The surface that the binder covered was mostly helical, with acidic side chains lying beside a patch of hydrophobic ones and a few loop residues at the margins. It belonged to a bacterial addiction module antidote protein of the HigA family.

Target sequence: MSVIQPTHPGEILREEFLKPMGITPYRLAKDIGVPANRITAIIKEQRRISAETALLLSRYFGVSDSLWSNLQAHYNLEVAKDALGEKLKTIPTCQHQPPISHLTD

Starting nanobody sequence: EVQLVESGGGVVQPGGSLRLSCAASGFTISTAFMSWVRQAPGKGPEWVSWIFAGKGYTFYADSVKGRFTISRDNSKNTLYLQMNSLRPEDTALYYCARDLNFSFFGPPDYSSQGTLVTVSS

Backbone model:
Amino acid sequence: MSVIQPTHPGEILREEFLKPMGITPYRLAKDIGVPANRITAIIKEQRRISAETALLLSRYFGVSDSLWSNLQAHYNLEVAKDALGEKLKTIPTCQHQPPISHLTD
Amino acid sequence: EVQLVESGGGVVQPGGSLRLSCAASGFTISTAFMSWVRQAPGKGPEWVSWIFAGKGYTFYADSVKGRFTISRDNSKNTLYLQMNSLRPEDTALYYCARDLNFSFFGPPDYSSQGTLVTVSS
Repeated sequence: MSVIQPTHPGEILREEFLKPMGITPYRLAKDIGVPANRITAIIKEQRRISAETALLLSRYFGVSDSLWSNLQAHYNLEVAKDALGEKLKTIPTCQHQPPISHLTD
Repeated sequence: EVQLVESGGGVVQPGGSLRLSCAASGFTISTAFMSWVRQAPGKGPEWVSWIFAGKGYTFYADSVKGRFTISRDNSKNTLYLQMNSLRPEDTALYYCARDLNFSFFGPPDYSSQGTLVTVSS
């Protein structure tokens, strides 16, 4: 049995940005002012992207401020869903109208 | 001028399949972050699927995972959504969107007008 693993944002950083642009992890770290081992840990998929690092990456690559944070949040949810499995379905839905319906968008 | 023109919508019975197409002009789709979005009557937009530029990593909403497949044909500059095992709750206006800013779950910079998919028995 095989399980498709959720896509870590470090994979996206490595494969969609660094490799095609010819940018080394060392050069990236230097240019955005973070320790090089932070970048290498992220692209090895061993470290999450913090909000601060996400903003630095977004600025550096000229993409939406939210890209890296949203990719990280998506990964975190997918991992949690996989870990919870069928347990998640046992949680009842509150009958009270949720206040977040007024905050969407 | 950028255009996204979708097609392939229609009426289908539950369990059926449809393939949506989104033909792009004015830019090369493999250089953009592309997605499919749907909006059911009386509801807000719901992201269905995403495909990254370059290598084309794909992402799906839980509600469609395993049933829908996003793809693209770069020689035709066309994005596709293969929809299998359709359910009545998949009834919606489906449109394709381009995001040159890579905002993932954020607003696109260009959207098509949409094609209606109705799933009913």

All structures and binding outcomes here came from building and evaluating computer models, with nothing measured. Residues are numbered sequentially along each chain, not by an antibody scheme. Each round altered the baseline, the best design up to that point, and substitutions were kept only where stated.

Round 1 put tyrosine in place of Phe52, in the binder's CDR2 loop, and the binder was predicted to fall far short of the baseline. The phenylalanine had rested against the target's Ile12, Glu16 and Leu71. The variant could not be placed reliably on the target, so its contacts were unknown, but an added hydroxyl may be costly in such a largely nonpolar site.

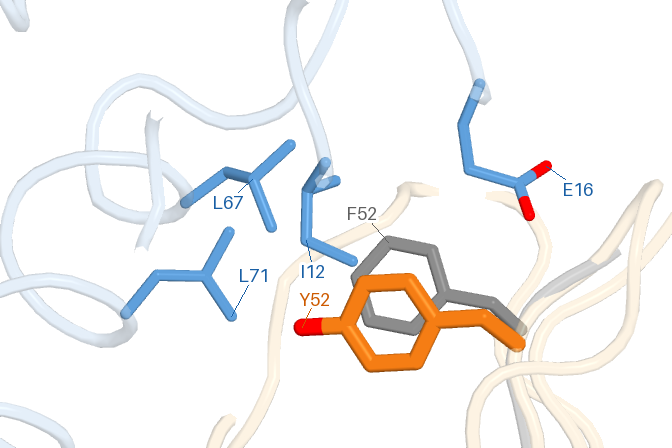
Tyrosine in place of Phe52, with the old side chain gray, the new one orange, and the target's Ile12, Glu16, Leu67 and Leu71 blue. The close-ups each come from a single predicted structure, whose polar contacts are dashed; the text counts only contacts that most of the models share.

In round 2, with tryptophan in place of Phe52, the modelled association was weaker than the baseline's. The larger ring kept the old partners and reached the target's Phe17 and Leu67, but the binder's Gly56 lost its backbone hydrogen bond to Glu16. The extra bulk may have nudged the loop out of position.

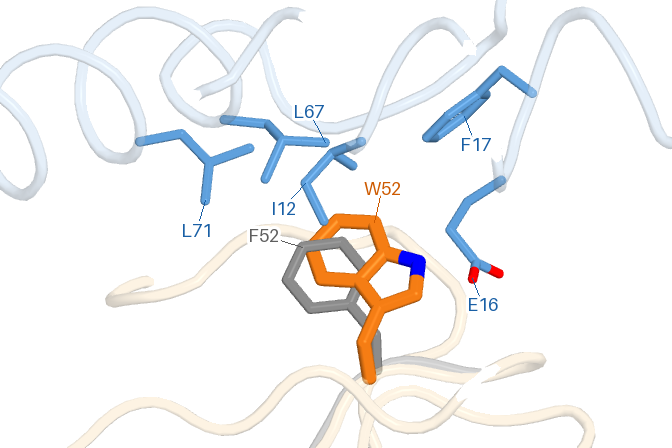
Tryptophan in place of Phe52, beside the target's Ile12, Glu16, Phe17, Leu67 and Leu71.

The round 3 binder, bearing tyrosine in place of Gly56 in CDR2, underperformed the baseline in the prediction. Glycine had bonded through its backbone to the target's Glu16, whereas the variant found no dependable binding arrangement. This turn may need glycine's small size or flexibility.

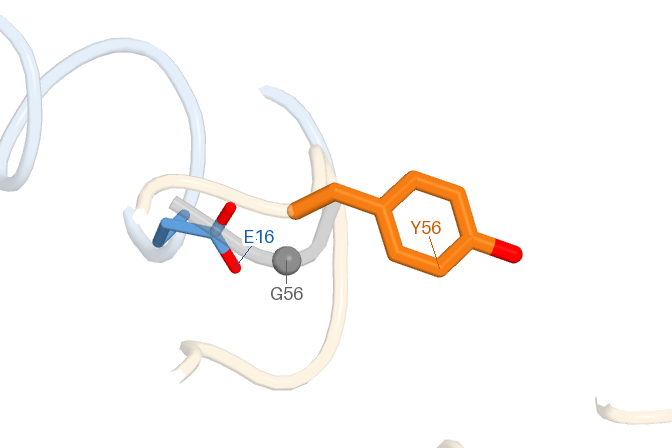
Tyrosine in place of Gly56, near the target's Glu16.

In round 4, histidine in place of Lys55 made predicted binding weaker. Histidine touched and hydrogen bonded to the target's Glu15 and Glu16, but lysine's salt bridge to Glu15 was gone. A mostly neutral ring probably suited this acidic stretch less well than a positive charge.

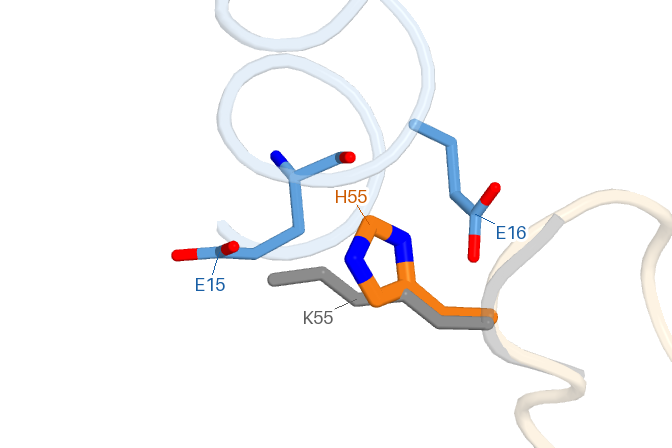
Histidine in place of Lys55, with the target's Glu15 and Glu16.

Round 5 combined phenylalanine in place of Ala53 in CDR2 with leucine in place of Phe104 in CDR3, and computed recognition of the target roughly equalled the baseline's. Position 53 went from grazing the target's Glu16 to lying against Glu16 and Phe17. Leucine still met the target's Asn70 and Leu71, but gave up His74 and a backbone hydrogen bond to Asn70. The two effects could have cancelled, or both could have been small.

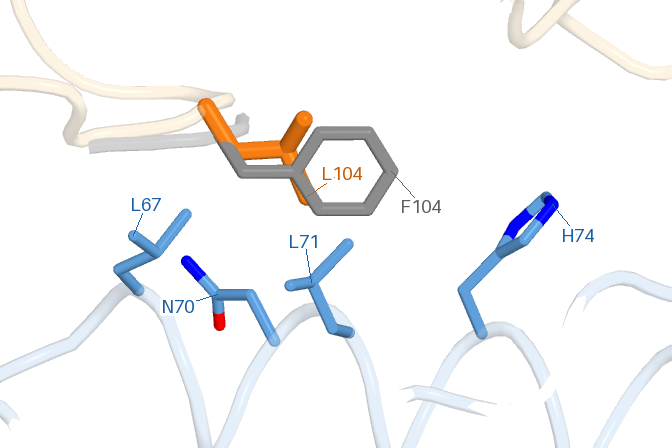
Leucine in place of Phe104, with the target's Leu67, Asn70, Leu71 and His74.

With methionine in place of Phe59 in round 6, the binder was predicted to do far worse than the baseline. The ring, on the strand leaving the CDR2 turn, had spanned the target's Thr7, Ile12, Leu71 and His74. No trustworthy complex emerged for methionine, suggesting that a flexible chain could not replace that broad, flat face.

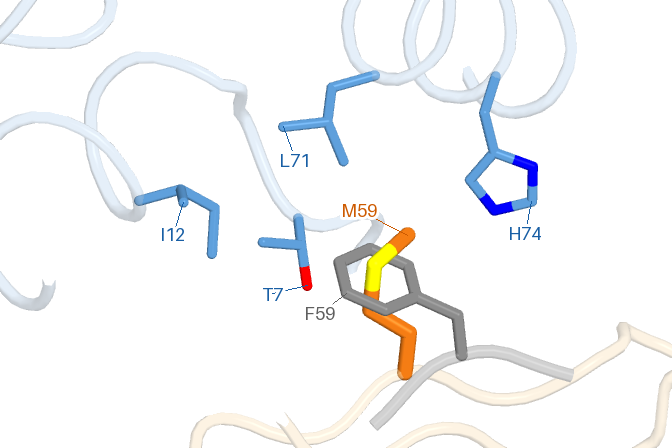
Methionine in place of Phe59, among the target's Thr7, Ile12, Leu71 and His74.

In round 7, with only phenylalanine in place of Ala53, the computed association was about as strong as the baseline's. The ring reached the target's Phe17, where alanine had only brushed Glu16, yet this brought no clear benefit. By implication, the leucine of round 5 had also been roughly neutral.

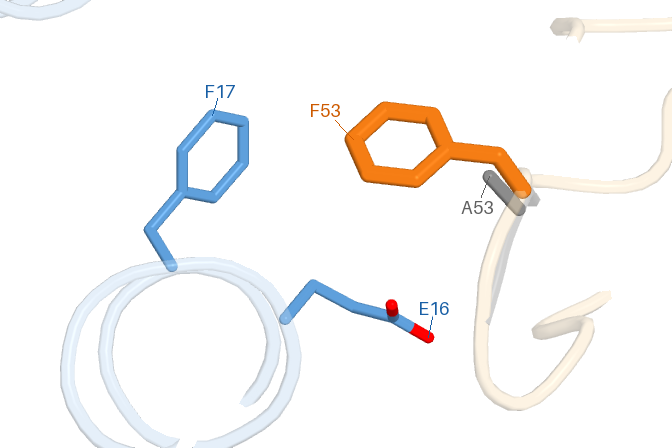
Phenylalanine in place of Ala53, near the target's Glu16 and Phe17.

The round 8 binder, bearing lysine in place of Ala53 and tyrosine in place of Phe102 in CDR3, was predicted to outperform the baseline by a wide margin, and both were carried forward. Tyrosine kept phenylalanine's contacts with the target's Val63 and Leu67 and added Phe17. Lysine, like alanine, hardly met the target's Glu16, although its charge may have complemented the acidic surroundings. The binder's Gly56 lost its hydrogen bond here too, so that bond was evidently dispensable. Because the substitutions arrived together, neither could be credited alone.

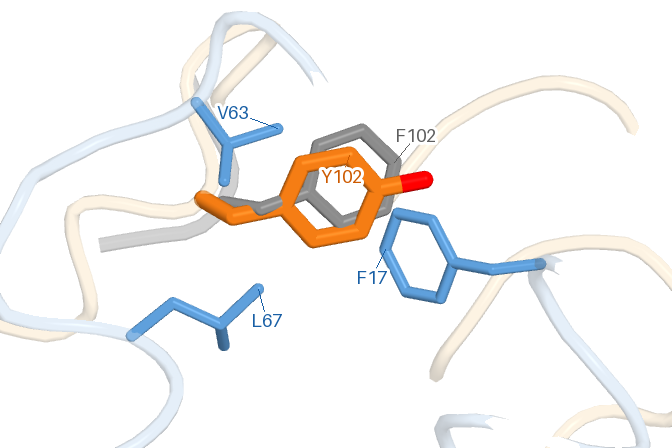
Tyrosine in place of Phe102, with the target's Phe17, Val63 and Leu67.

In round 9, lysine in place of Ser103 in CDR3 made predicted binding much weaker. Serine had skimmed the target's Ser64, Ser66 and Asn70, and lysine skimmed only Ser64. Such faint contacts did not explain so large a loss, though a long, charged chain may be hard to accommodate here.

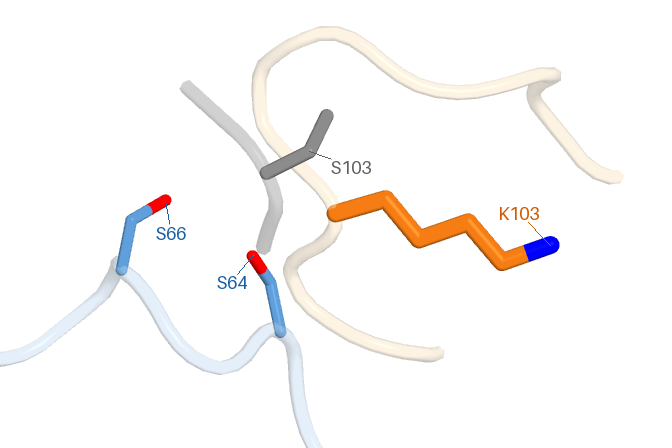
Lysine in place of Ser103, near the target's Ser64 and Ser66.

In round 10, with glycine in place of Phe59, modelled recognition was far poorer than the baseline's. The side chain that had covered the target's Thr7, Ile12, Leu71 and His74 was removed entirely, and the binder's placement became uncertain. Together with round 6, this pointed to the ring as an anchor.

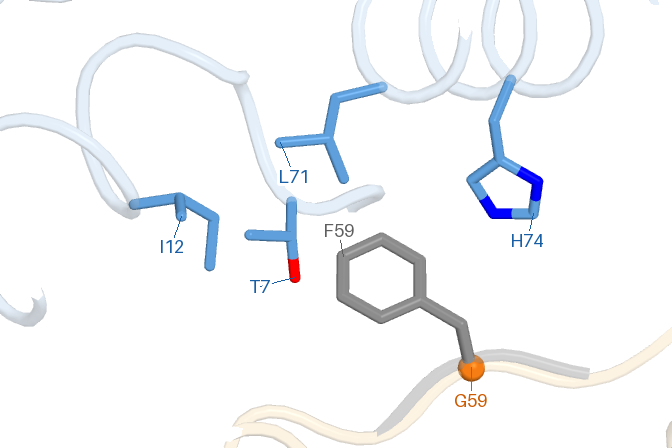
Glycine in place of Phe59, overlaid on the earlier design's pose, with the target's Thr7, Ile12, Leu71 and His74.

With aspartate in place of Asn101 in CDR3, the round 11 binder was predicted to underperform the baseline. Both residues made the same main-chain hydrogen bond with the backbone of the target's Ser64, so the contacts offered no explanation. The new negative charge was one possible cause.

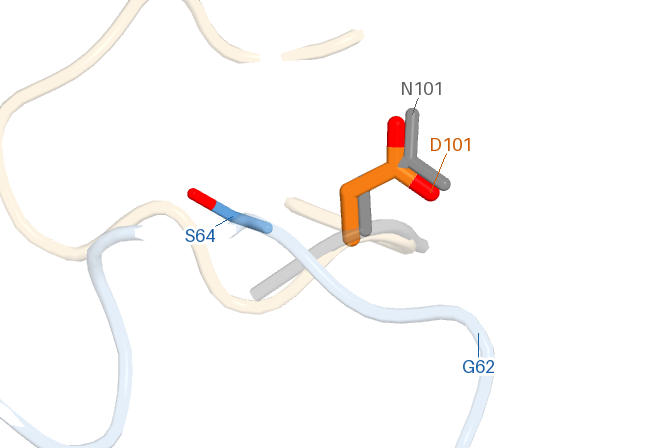
Aspartate in place of Asn101, near the target's Gly62 and Ser64.

Round 12 paired tryptophan in place of Phe52 with asparagine in place of Gly54, and the computed association was weaker than the baseline's. Tryptophan again added the target's Phe17 and Leu67. Asparagine hydrogen bonded to the target's Glu16, which glycine had scarcely reached, and leaned on Pro20. Round 2 made tryptophan the likelier culprit, but asparagine's own effect remained unknown.

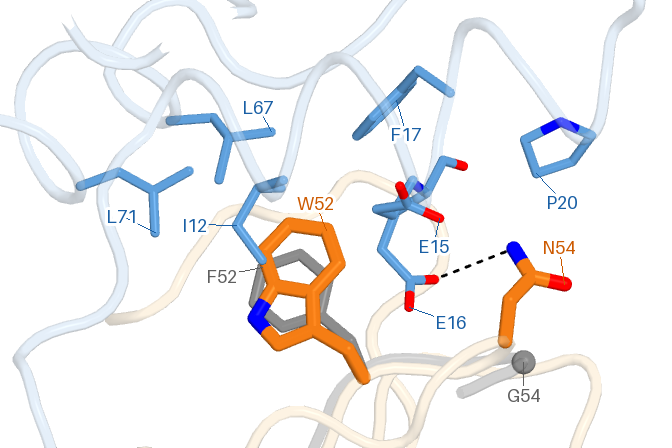
Tryptophan in place of Phe52 and asparagine in place of Gly54, with the target's Ile12, Glu15, Glu16, Phe17, Pro20, Leu67 and Leu71.

The round 13 binder, bearing phenylalanine in place of Gly54, outperformed the baseline in the prediction, and the substitution was kept. Where glycine had offered almost nothing, phenylalanine lay against the target's Glu16 and Pro20 and made a backbone hydrogen bond to Glu16. Aromatic rings pack well against proline, which plausibly contributed.

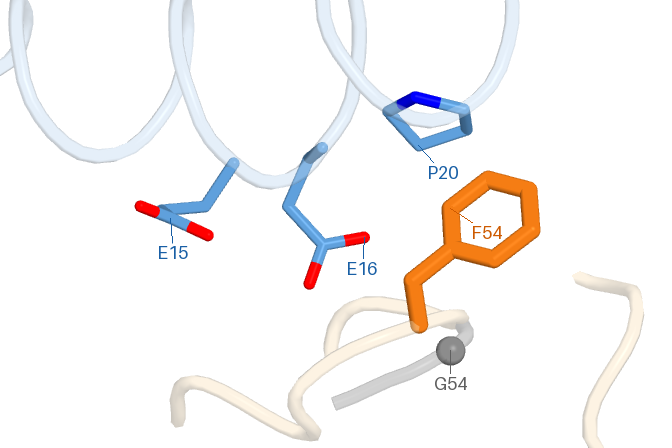
Phenylalanine in place of Gly54, beside the target's Glu15, Glu16 and Pro20.

In round 14, tyrosine in place of Phe105 in CDR3 left predicted binding essentially unchanged. Either ring rested on the target's Asn70, and the hydroxyl found no partner. It seemed to be tolerated here, unlike at position 52.

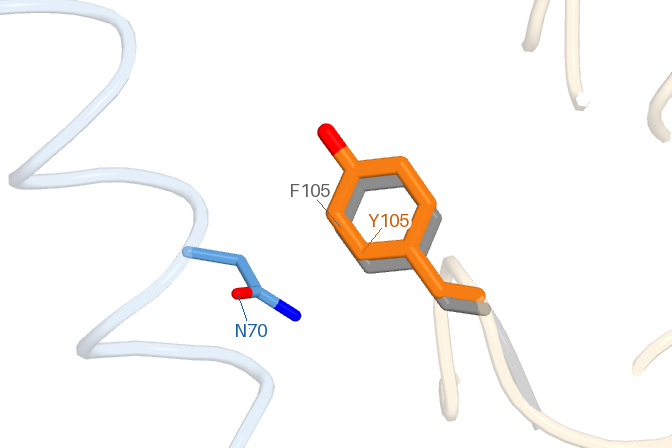
Tyrosine in place of Phe105, beside the target's Asn70.

In round 15, with valine in place of Tyr102, computed recognition was far poorer than the baseline's. Valine retained the target's Val63 and Leu67 but lost Phe17, and a regained contact between the binder's Phe104 and the target's His74 did not make up the difference. The position apparently needed the reach and surface of a ring.

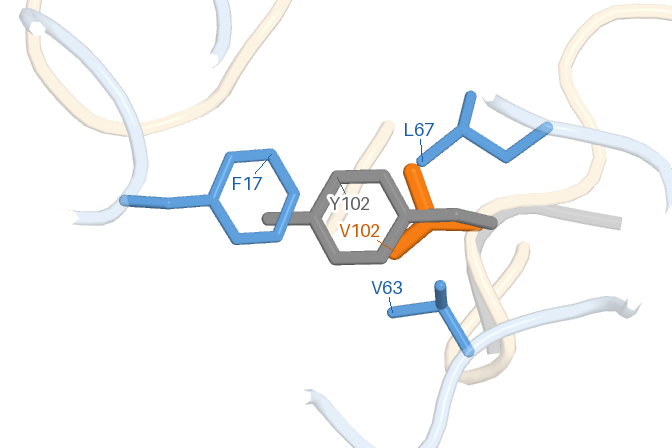
Valine in place of Tyr102, with the target's Phe17, Val63 and Leu67.

With methionine in place of Phe104 in round 16, the binder was predicted to outperform the baseline, and it became the new one. Methionine preserved the ring's contacts with the target's Asn70 and Leu71 and added Leu67, although the binder's Lys55 no longer packed against the target's Glu15. A long, unbranched chain may have followed this helix more closely than phenylalanine or the leucine of round 5, neither of which had engaged Leu67.

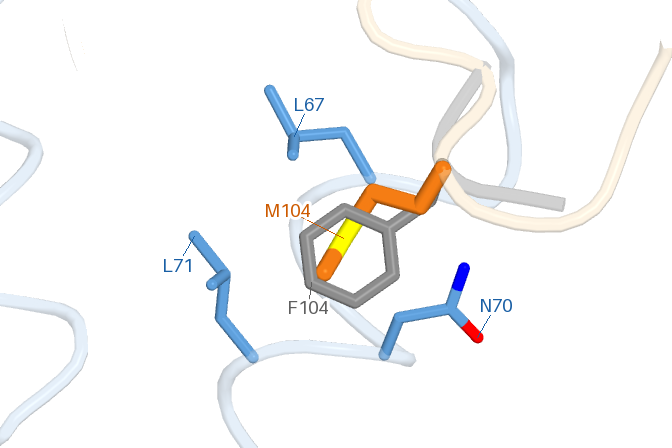
Methionine in place of Phe104, with the target's Leu67, Asn70 and Leu71.

In round 17, with threonine in place of Ser103, the modelled association was about as strong as the baseline's. Threonine settled against the target's Ser64, which serine had only grazed. Set beside the lysine result, this suggested room for a small polar residue but little reward for an extra methyl group.

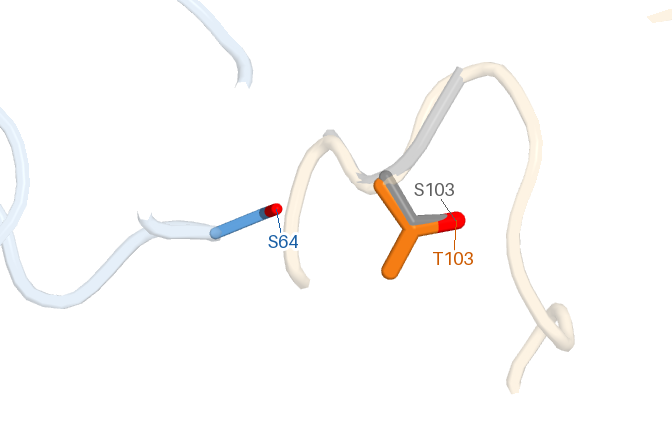
Threonine in place of Ser103, beside the target's Ser64.

The round 18 binder, bearing glycine in place of Phe54 and phenylalanine in place of Tyr102, was predicted to fall far below the baseline. These reversions removed position 54's packing against the target's Glu16 and Pro20 and position 102's contact with Phe17. The binder's Lys53 and Met104 were still present, so the reverted pair evidently mattered, though their shares could not be separated.

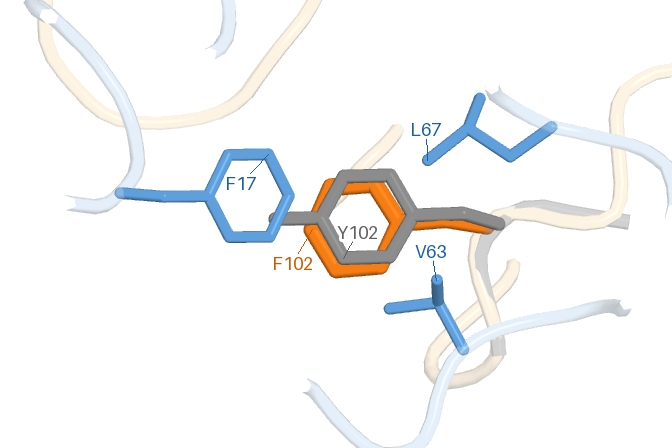
Phenylalanine in place of Tyr102, with the target's Phe17, Val63 and Leu67.

In round 19, aspartate in place of Phe52 and leucine in place of Asn101 made predicted binding much weaker. The original residues had supplied packing against the target's Ile12, Glu16 and Leu71 and a backbone hydrogen bond to Ser64, respectively, while the variant had no reliable placement. A carboxylate between hydrophobic residues and a glutamate was probably unfavorable, but leucine may also have contributed.

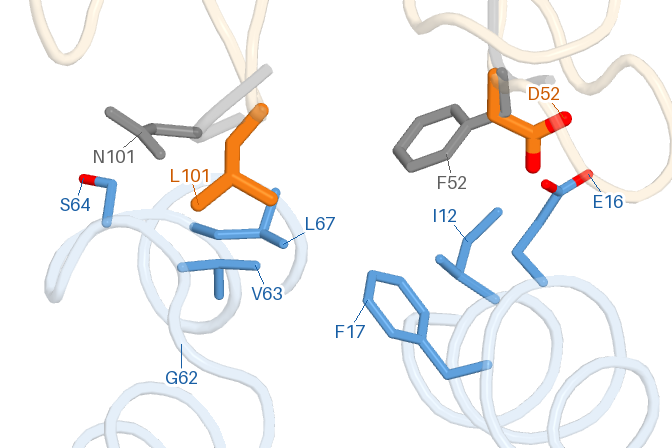
Aspartate in place of Phe52 and leucine in place of Asn101, overlaid on the earlier design's pose, with the target's Ile12, Glu16, Phe17, Gly62, Val63, Ser64 and Leu67.

The best design overall was that of round 16, predicted to bind far better than the starting nanobody. It carried lysine in place of Ala53, phenylalanine in place of Gly54, tyrosine in place of Phe102 and methionine in place of Phe104.

Final sequence: EVQLVESGGGVVQPGGSLRLSCAASGFTISTAFMSWVRQAPGKGPEWVSWIFKFKGYTFYADSVKGRFTISRDNSKNTLYLQMNSLRPEDTALYYCARDLNYSMFGPPDYSSQGTLVTVSS

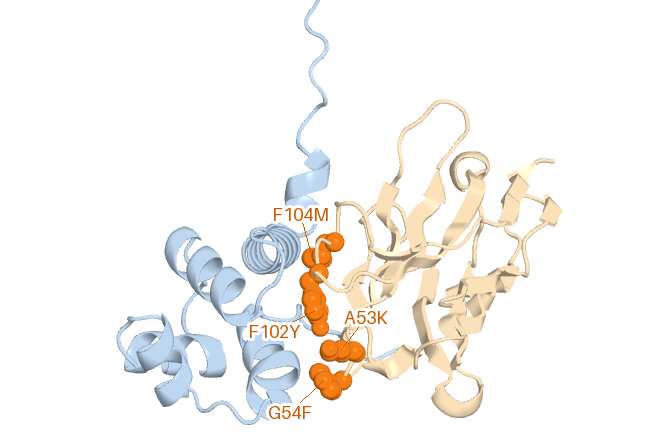
The final complex, with the target pale blue, the binder pale orange and the side chains that differ from the start as orange spheres.

The predictions favored a binder anchored by phenylalanines at positions 52 and 59, over the target's Ile12 and Leu71, and every variant that replaced either fared worse. Around that core they favored further packing, with a ring at 54 against the target's Glu16 and Pro20, tyrosine at 102 across its Phe17, Val63 and Leu67, and flexible methionine at 104 along its Leu67, Asn70 and Leu71. The target's acidic Glu15 and Glu16 were best met by lysine at binder position 55 and by hydrogen bonds from the CDR2 backbone. Lysine at 53 belonged to the favored design, although its separate value was never established.

The predictions also favored keeping glycine at 56, asparagine at 101 and a small residue such as serine or threonine at 103, while 105 accepted phenylalanine or tyrosine. They argued against a hydroxyl or a larger ring at 52, bulk at 56, losing the ring at 59 or 102, aspartate at 101 and lysine at 103. Extra contacts alone, as tryptophan at 52 and phenylalanine at 53 showed, were no guarantee of better predicted binding.